# Edits to a 63-residue minibinder for the *Novosphingobium* nuclease

## The starting design and how it sits

The target is a nuclease, an enzyme that cuts nucleic acids, from *Novosphingobium* sp. 9U. Every structure and every verdict on binding below is computed; none has been measured at the bench.

Target sequence: MIRLAIIAALASFQPAVAQTITGTAHAGDGDSFEVAGTKVRLFGVDAPEYRQTCQVNHSEWACGADAASALRVLIDNRLVTCIRRDTDVYNRTVANCMINGQDVAAQLVAQGYAIVLENGQADYAVIEARANAGKVGIWATKFDMPVDWRRAHARNPDAVRSPNSEQWSAPVRSQPRSSGYMYRNCDQARAAGAAPMRRGTAAYNPSLDGDNDGLACEPYRGRR

Starting minibinder: QINLFEFMYELVQEKSRRNPSPETRRLLSRFEKLKKKSKGSPSPPNGPGFQKLLRLFRRLMRQ

Computed backbone of the complex, before any changes:
Amino acid sequence: MIRLAIIAALASFQPAVAQTITGTAHAGDGDSFEVAGTKVRLFGVDAPEYRQTCQVNHSEWACGADAASALRVLIDNRLVTCIRRDTDVYNRTVANCMINGQDVAAQLVAQGYAIVLENGQADYAVIEARANAGKVGIWATKFDMPVDWRRAHARNPDAVRSPNSEQWSAPVRSQPRSSGYMYRNCDQARAAGAAPMRRGTAAYNPSLDGDNDGLACEPYRGRR
Amino acid sequence: QINLFEFMYELVQEKSRRNPSPETRRLLSRFEKLKKKSKGSPSPPNGPGFQKLLRLFRRLMRQ
Repeated sequence: MIRLAIIAALASFQPAVAQTITGTAHAGDGDSFEVAGTKVRLFGVDAPEYRQTCQVNHSEWACGADAASALRVLIDNRLVTCIRRDTDVYNRTVANCMINGQDVAAQLVAQGYAIVLENGQADYAVIEARANAGKVGIWATKFDMPVDWRRAHARNPDAVRSPNSEQWSAPVRSQPRSSGYMYRNCDQARAAGAAPMRRGTAAYNPSLDGDNDGLACEPYRGRR
Repeated sequence: QINLFEFMYELVQEKSRRNPSPETRRLLSRFEKLKKKSKGSPSPPNGPGFQKLLRLFRRLMRQ
């Protein structure tokens, strides 16, 4: 008497979650962007919200819009490789991202356009401490932590919108001129991790933009 | 890999020179004790002792 036991194997087909995302990048705000159509948020850092301002002595600086511009300079239309670390509650990929072997989040922290979160990497904390000691970017200002600013503006759709940064990335009219510039020479800017510096940012010094192309202290090696 | 413990230690030493305080001295002492206990181990493990050191470091350096 042979008992035929038919075991139906339920093949659970689960699509693999990509650990690595590589592709052309398009910036959103100061810590989020798209890579190959996937929405990515930088792991371990937080940038000022797009509408957020920072206080520079007697005036306001559009530090949120300038953080978005800084990310755009780093990544737009360039090949970016991201390694997934997590998925947030909004179903965004939270990742470490690289361009030419250089960590994107680390570069933003070094320029003073992002702060390090509690779960951020230990190397980011060192870079932040150097940026703060050098008064780079937001560290030269009075500013709310992005989480606190976000809470204060939680129901304001304009506070989270970043698709049109031209209206907000313009320099504040009372922005200091030569006496207010953070760096007097490119060696100082490079030592602080702030170079290159884009026109319209707090770190930009027009006397350091020798070819007047809107980018000061470009890498000396490999000049084009 | 960069020796993160040594970079953190150097930054606390500099802050202690520029802006002496009981807090900077206490944190510097923590670094010195851990360095002595970790003889022959240049990178501390990612354990609770290092995580506490990292939290204190971030708090101090943001002042």

In the predicted complex, helices 1 and 3 of the binder lie against a target helix running from about A122 to N132, and against the loop before it, I115 to Q121. From binder helix 1, L4 rests on target A122 and D123, F7 on V126 and L11 on R130. Helix 3 supplies more: F50 and L54 cover A122, F57 covers A125 and A129, and M61 sits on A129 while its backbone hydrogen-bonds to N132. Two binder arginines work at the edges. R58 touches E118 and A125 and hydrogen-bonds to the backbone of L117 and E118; R62 hydrogen-bonds to the backbone of V116 and forms a salt bridge with E128. Each variant below is compared with the template, the best design so far.

## I2→R

This edit changes a residue in the loop ahead of helix 1. I2 has no steady contact with the target, and the edit swaps a greasy side chain for a long, charged one. The variant strongly underperforms the template in silico, so I2 stays. R2 has no reliable position, because the binder as a whole is no longer placed with confidence. The contacts do not explain so large a drop.

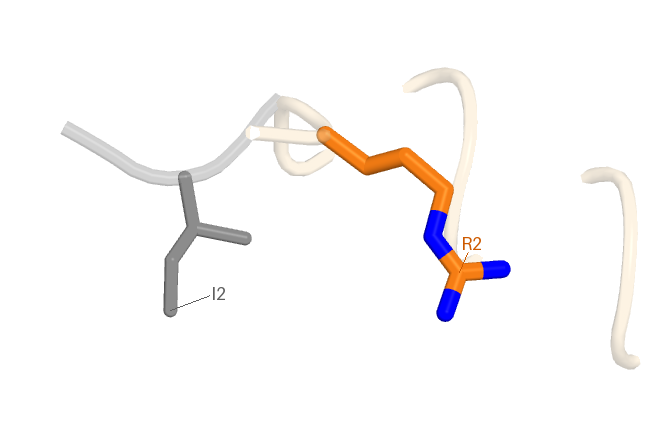
Binder edit I2→R, with the old side chain gray, the new one orange and the target blue; no target residue lies close enough to be drawn. Throughout, dashed lines are the polar contacts of just the one model drawn; the text goes by what most predictions agree on, which may be fewer bonds.

## L54→Y

L54, on helix 3, lies against target A122. Tyrosine brings a larger aromatic ring with a polar hydroxyl. The edit is predicted to be very harmful, and the template is unchanged. No dependable pose emerges for Y54; perhaps the bulkier side chain fits poorly where leucine meets a small alanine.

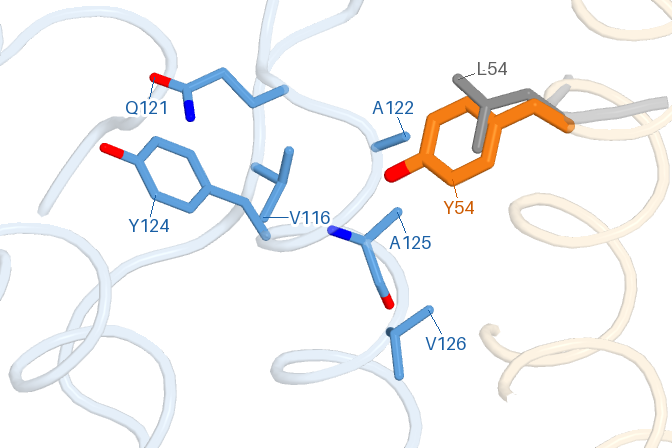
Binder edit L54→Y, modelled in the template's pose near target residues Q121, A122, A125 and V126.

## R55→Y

R55, also on helix 3, only grazes target E118. Here tyrosine replaces a positive charge with a neutral ring. Predicted affinity is much lower, and R55 is kept. The variant's placement is too uncertain to give Y55 any contacts. Losing a positive charge close to the acidic E118 is a plausible cause.

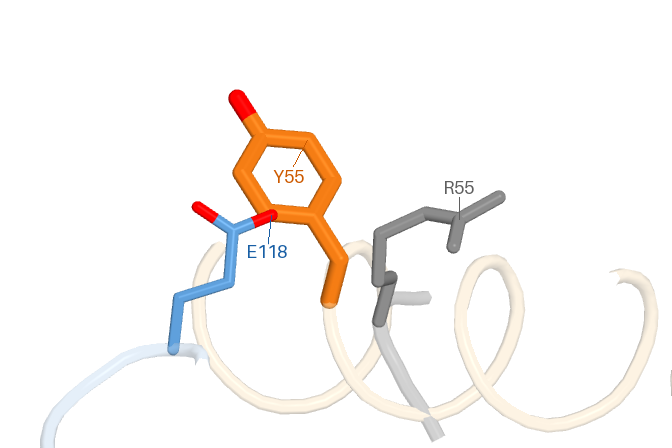
Binder edit R55→Y beside target E118.

## T24→S

T24 is on helix 2, away from the target, and touches none of it steadily. Serine keeps the hydroxyl and drops a methyl group. The variant outperforms the template in silico, and S24 is carried forward. S24 makes no steady contact either, so the interface offers no reason for the gain.

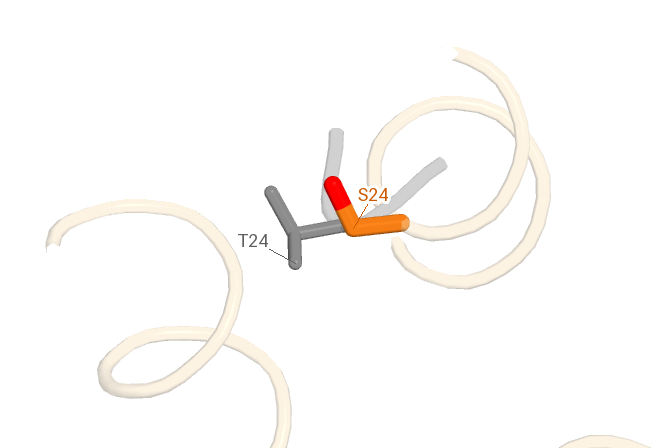
Binder edit T24→S, on a helix with no target residue close enough to be drawn.

## R58→Y

In the new template, R58 hydrogen-bonds to the backbone of target E118 and lies against E118 and A125. The edit puts a tyrosine there. It is expected to be a far weaker binder, and the template keeps R58. Y58 cannot be assigned contacts, as the complex is not confidently predicted. A rigid ring may suit this spot less well than arginine's slim, flexible chain.

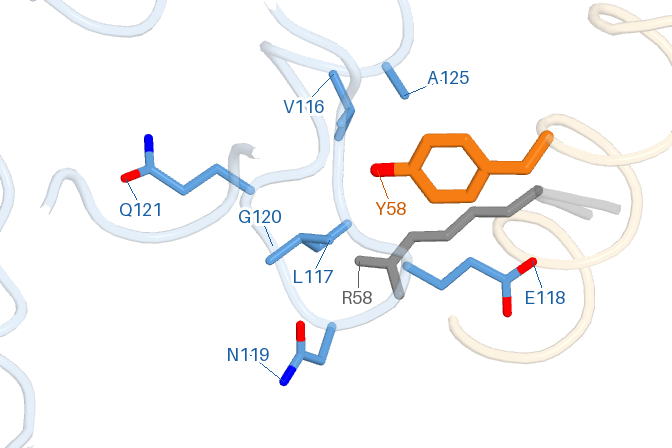
Binder edit R58→Y, facing target residues V116 to Q121 and A125.

## F57→I with R58→H

Two neighbors on helix 3 change together. F57 covers target A125 and A129, while R58 makes the contacts just described. Isoleucine removes an aromatic ring; histidine is shorter than arginine and mostly uncharged at neutral pH. The pair is predicted to bind far worse and is not adopted. Neither I57 nor H58 ends up in a trustworthy pose, and the test cannot say which edit does the damage.

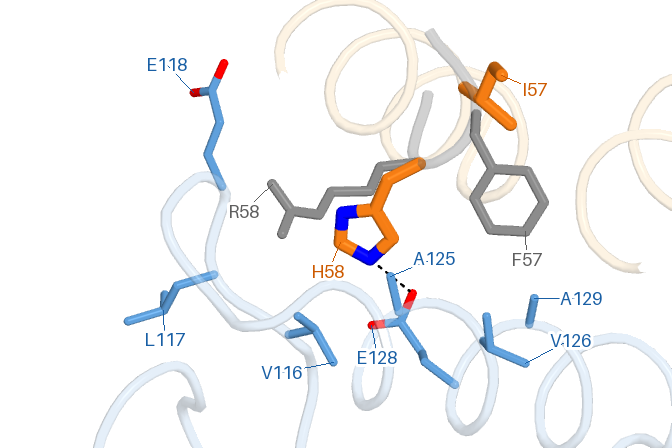
Binder edits F57→I and R58→H, near target residues E118, A125, V126 and A129.

## L54→F with M61→F

L54 touches target A122. M61 lies on A129, and its backbone hydrogen-bonds to N132. Both become phenylalanine. Predicted affinity falls steeply, so both original residues remain. Yet this complex is still placed: F54 reaches A122 and A125, and F61 keeps the contact with A129 and the backbone bond to N132. Elsewhere, F50 loses A122, F57 loses A125, and R58 trades its bond to the backbone of E118 for one to V116. The two rings may push their neighbors aside, but these modest shifts do not fully account for the size of the drop, nor separate the edits.

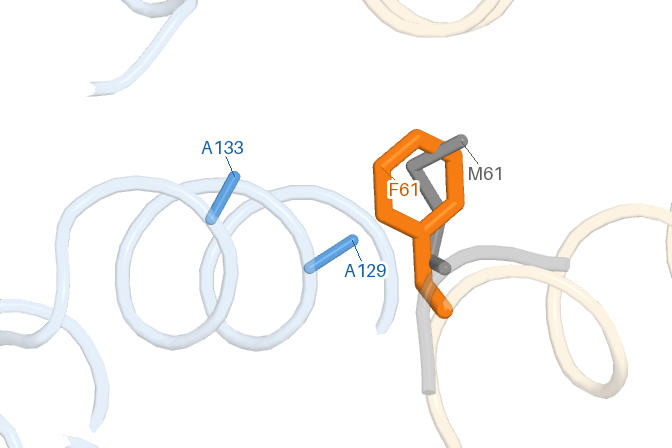
Binder edit M61→F, with target residues A129 and A133.

## R62→Y

R62, near the end of helix 3, hydrogen-bonds to the backbone of target V116, pairs with the acidic E128, and lies against W139 and M145. Tyrosine is neutral. The variant underperforms by a wide margin in silico, and R62 stays in the template. The binder has no settled position, so Y62 has no contacts to report. The likely reason is the loss of the positive charge facing E128.

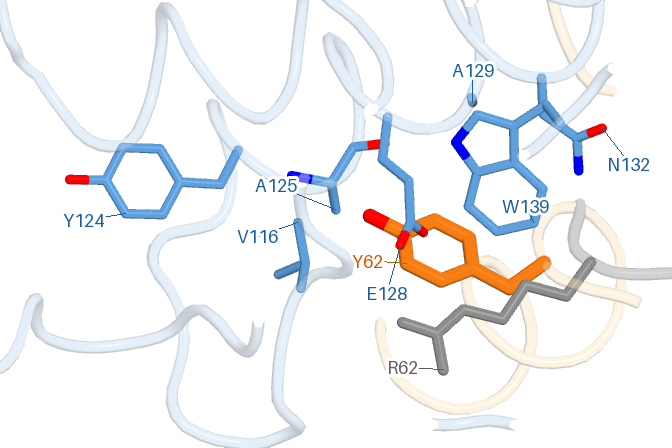
Binder edit R62→Y, modelled in the template's pose near target residues V116, E128, N132 and W139.

## R62→H

The same arginine, with the same contacts to V116, E128, W139 and M145, now gives way to histidine. This edit, too, is predicted to be severely harmful, and the template does not change. H62 finds no confident place at the site. Histidine is shorter and mostly neutral, so it probably cannot stand in for arginine opposite E128.

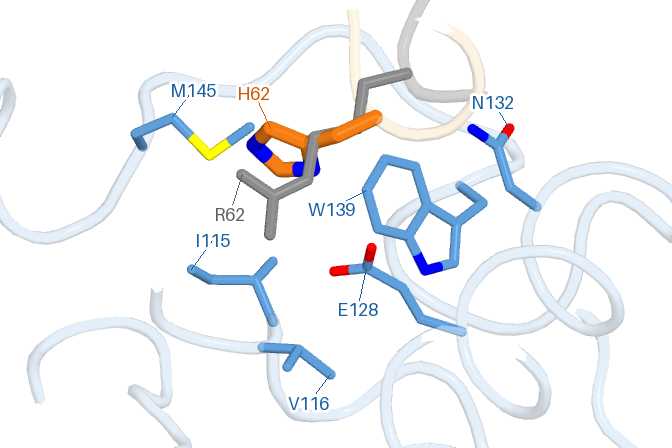
Binder edit R62→H, modelled in the template's pose near target residues V116, E128, W139 and M145.

## R58→A

Alanine cuts R58 back to a single methyl group, giving up the hydrogen bond to the backbone of E118 and the cover over E118 and A125. The variant is expected to be a much weaker binder, and R58 is retained. The predicted complex loses its definition. A side chain this small probably leaves the patch uncovered.

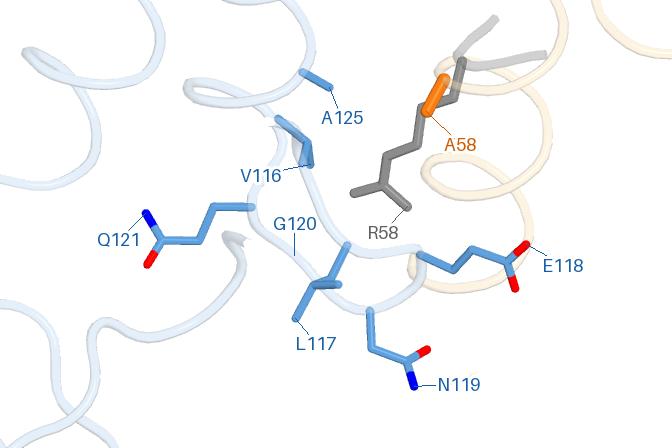
Binder edit R58→A, facing target residues V116 to Q121 and A125.

## L11→Y

L11, on helix 1, rests against target R130. The edit exchanges a compact greasy side chain for a larger one with a hydroxyl. It is predicted to bind far worse, leaving L11 in place. Y11 has no reliable pose; its extra bulk may be hard to fit between the helices.

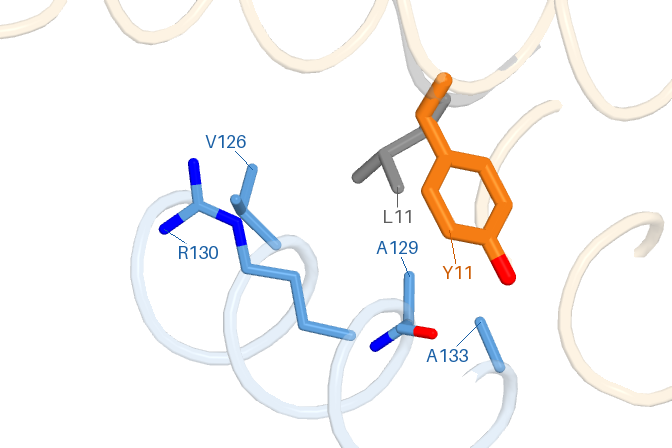
Binder edit L11→Y, modelled in the template's pose near target residues V126, A129, R130 and A133.

## L11→V with R55→Q

L11 touches target R130, and R55 only brushes E118. Valine is smaller than leucine, and glutamine is polar but uncharged. Together they sharply lower predicted affinity, and neither is kept. No firm contacts can be read for V11 or Q55. Lost reach at one position and lost charge at the other are both possible causes, and the pairing hides their shares.

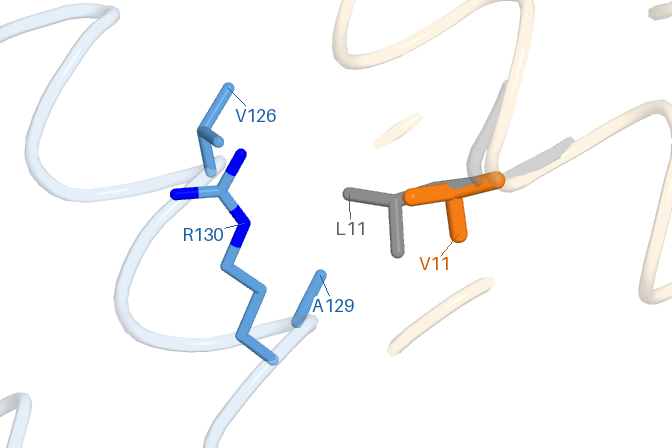
Binder edit L11→V, modelled in the template's pose near target residues V126, A129 and R130.

## E6→M with R58→I

E6, on helix 1, has no steady target contact. R58 still hydrogen-bonds to the backbone of E118 and covers E118 and A125. The edits replace both charged residues with greasy ones. The variant is predicted to bind better, and M6 and I58 enter the template. M6 still touches nothing on the target. I58 gives up the hydrogen bond but lies on V116, E118 and A125, while the neighboring binder residue R59 gains a salt bridge with E118. Greasy contact with V116 and A125 may make up for the lost bond, though the share owed to E6→M is unknown.

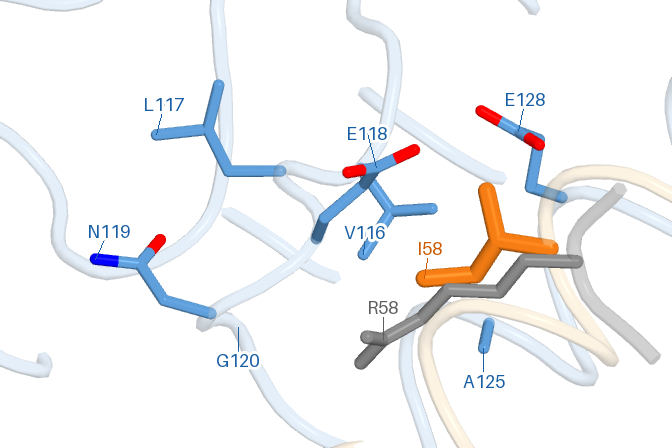
Binder edit R58→I, with target residues V116, E118 and A125 among those drawn.

## L4→R with F57→M

L4 lies against target D123, and F57 spans A125, V126 and A129. Arginine adds a charge that could in principle attract D123; methionine is flexible and not aromatic. The variant is a far weaker binder by prediction, so L4 and F57 stay. Neither new side chain is confidently placed. Any attraction to D123 is evidently not enough to rescue the pair, and blame cannot be divided.

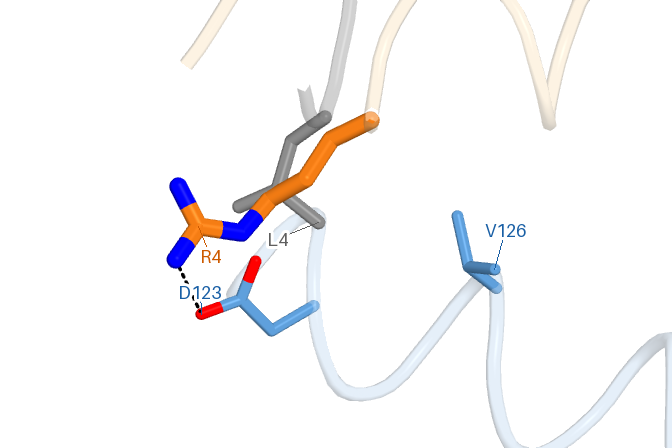
Binder edit L4→R, near target residues D123 and V126.

## M8→F

M8, on helix 1, makes slight contact with target A122 and V126. Phenylalanine offers a larger, stiffer greasy surface. The edit is predicted to be harmful, though the complex remains well defined, and M8 is kept. F8 does press more fully on A122 and V126, but F57 loses its contact with V126. The new ring may compete with F57 for the same surface.

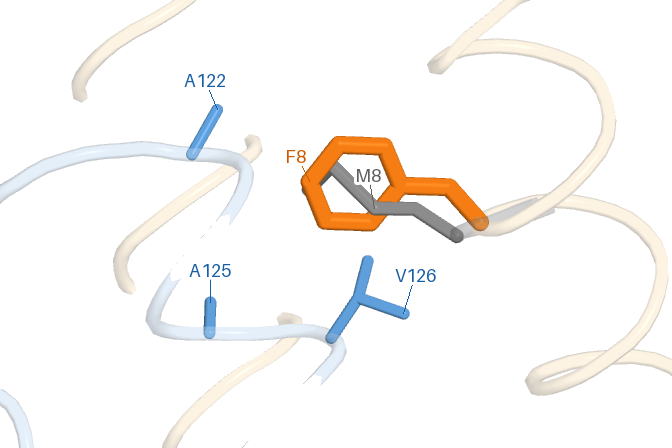
Binder edit M8→F, near target residues A122, A125 and V126.

## F7→Q

F7, one position earlier, now has only a marginal contact with target V126. Glutamine trades its ring for a polar, uncharged side chain. The variant is expected to be a stronger binder, and Q7 joins the template. Q7 lies on V126 and hydrogen-bonds to R130. A polar side chain probably suits this spot because it can satisfy the charged R130 as well as touch V126.

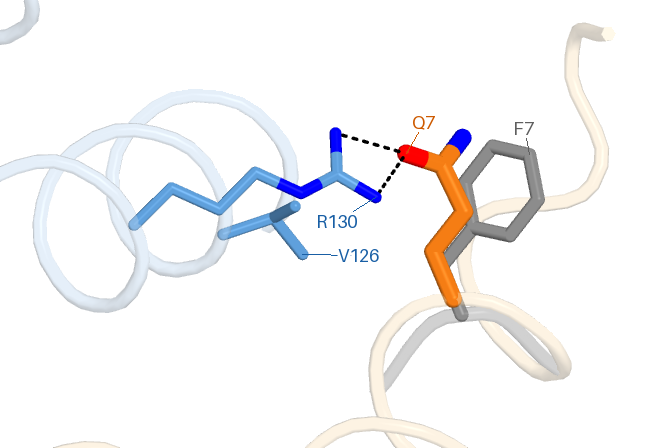
Binder edit F7→Q, near target residues V126 and R130.

## M8→Q with R62→E

M8 lightly touches A122 and V126; R62 bonds to the backbone of V116, pairs with E128, and lies on W139 and M145. Glutamine makes position 8 polar, and glutamate reverses the charge at 62. Predicted affinity is far lower, and the template holds. The binder loses its confident placement. Glutamate would face E128 with like charge, a probable cause, though M8→Q may contribute.

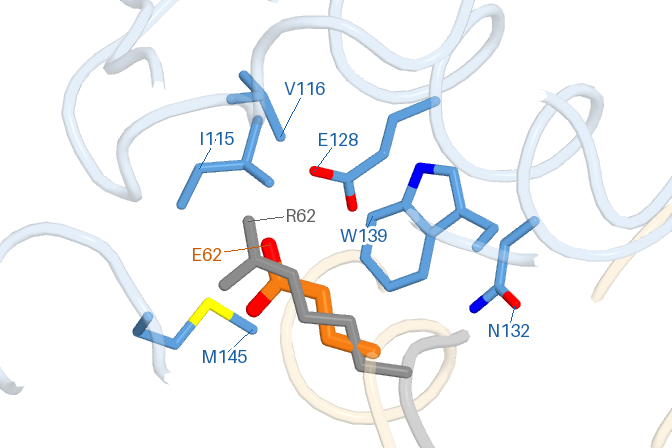
Binder edit R62→E, modelled in the template's pose near target residues V116, E128, W139 and M145.

## S41→G

S41 sits in the loop between helices 2 and 3, out of steady contact with the target. Glycine removes its small polar side chain. The edit is predicted to be harmless, scarcely moving the result, and S41 stays. G41 touches nothing either, which fits the neutral outcome.

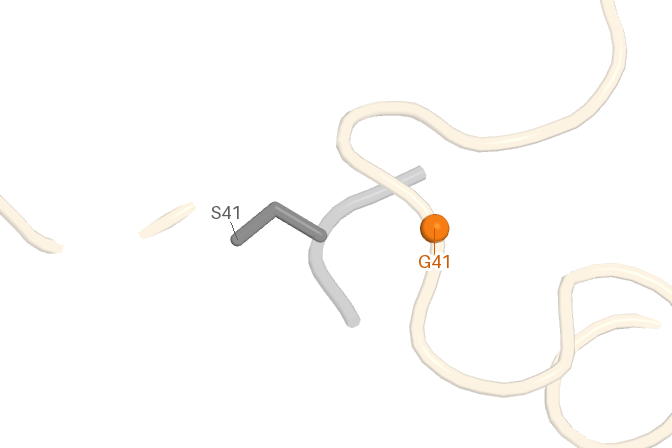
Binder edit S41→G, in a loop with no target residue close enough to be drawn.

## The final design

The best design is the template after F7→Q, which carries T24→S, E6→M, R58→I and F7→Q. It is predicted to bind far better than the starting design, in a confidently modelled complex.

Final minibinder: QINLFMQMYELVQEKSRRNPSPESRRLLSRFEKLKKKSKGSPSPPNGPGFQKLLRLFIRLMRQ

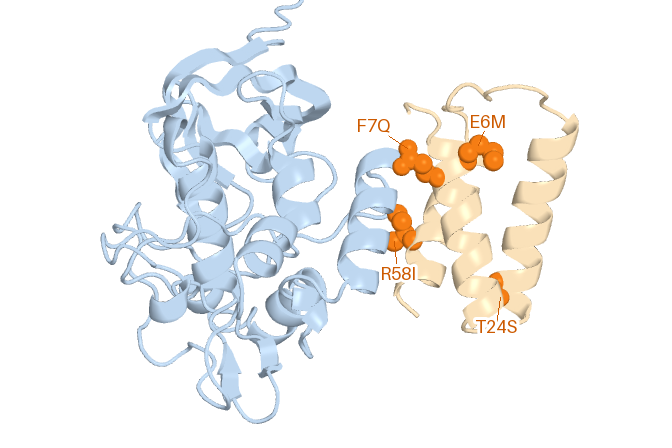
The whole final complex, with the target pale blue, the binder pale orange and the side chains that differ from the start shown as orange spheres.

## What this target wants from a binder

The predictions favor a greasy strip along the target's A122 to A129 helix, with charged or polar groups at its rim. L4, F50, L54, F57 and M61 form the strip. Tyrosine fails at 54, and the paired tests at 4, 54, 57 and 61 all fare badly, without showing which member is at fault. L11 is best left as leucine: tyrosine fails there, and valine fails alongside R55→Q. At 8, methionine is favored over a larger phenylalanine.

The clearest demand is for arginine at 62, opposite E128, where neutral tyrosine and histidine both fail, as does glutamate in a pair. A positive charge at 55, near E118, also appears useful. Position 58 favors isoleucine, a mid-sized greasy side chain over V116 and A125, although that edit arrived with E6→M; alanine and tyrosine fail there. At 7, glutamine suits the neighborhood of R130.

Residues away from the interface still deserve care: I2→R is predicted to be costly and T24→S helpful, for reasons the contacts do not reveal.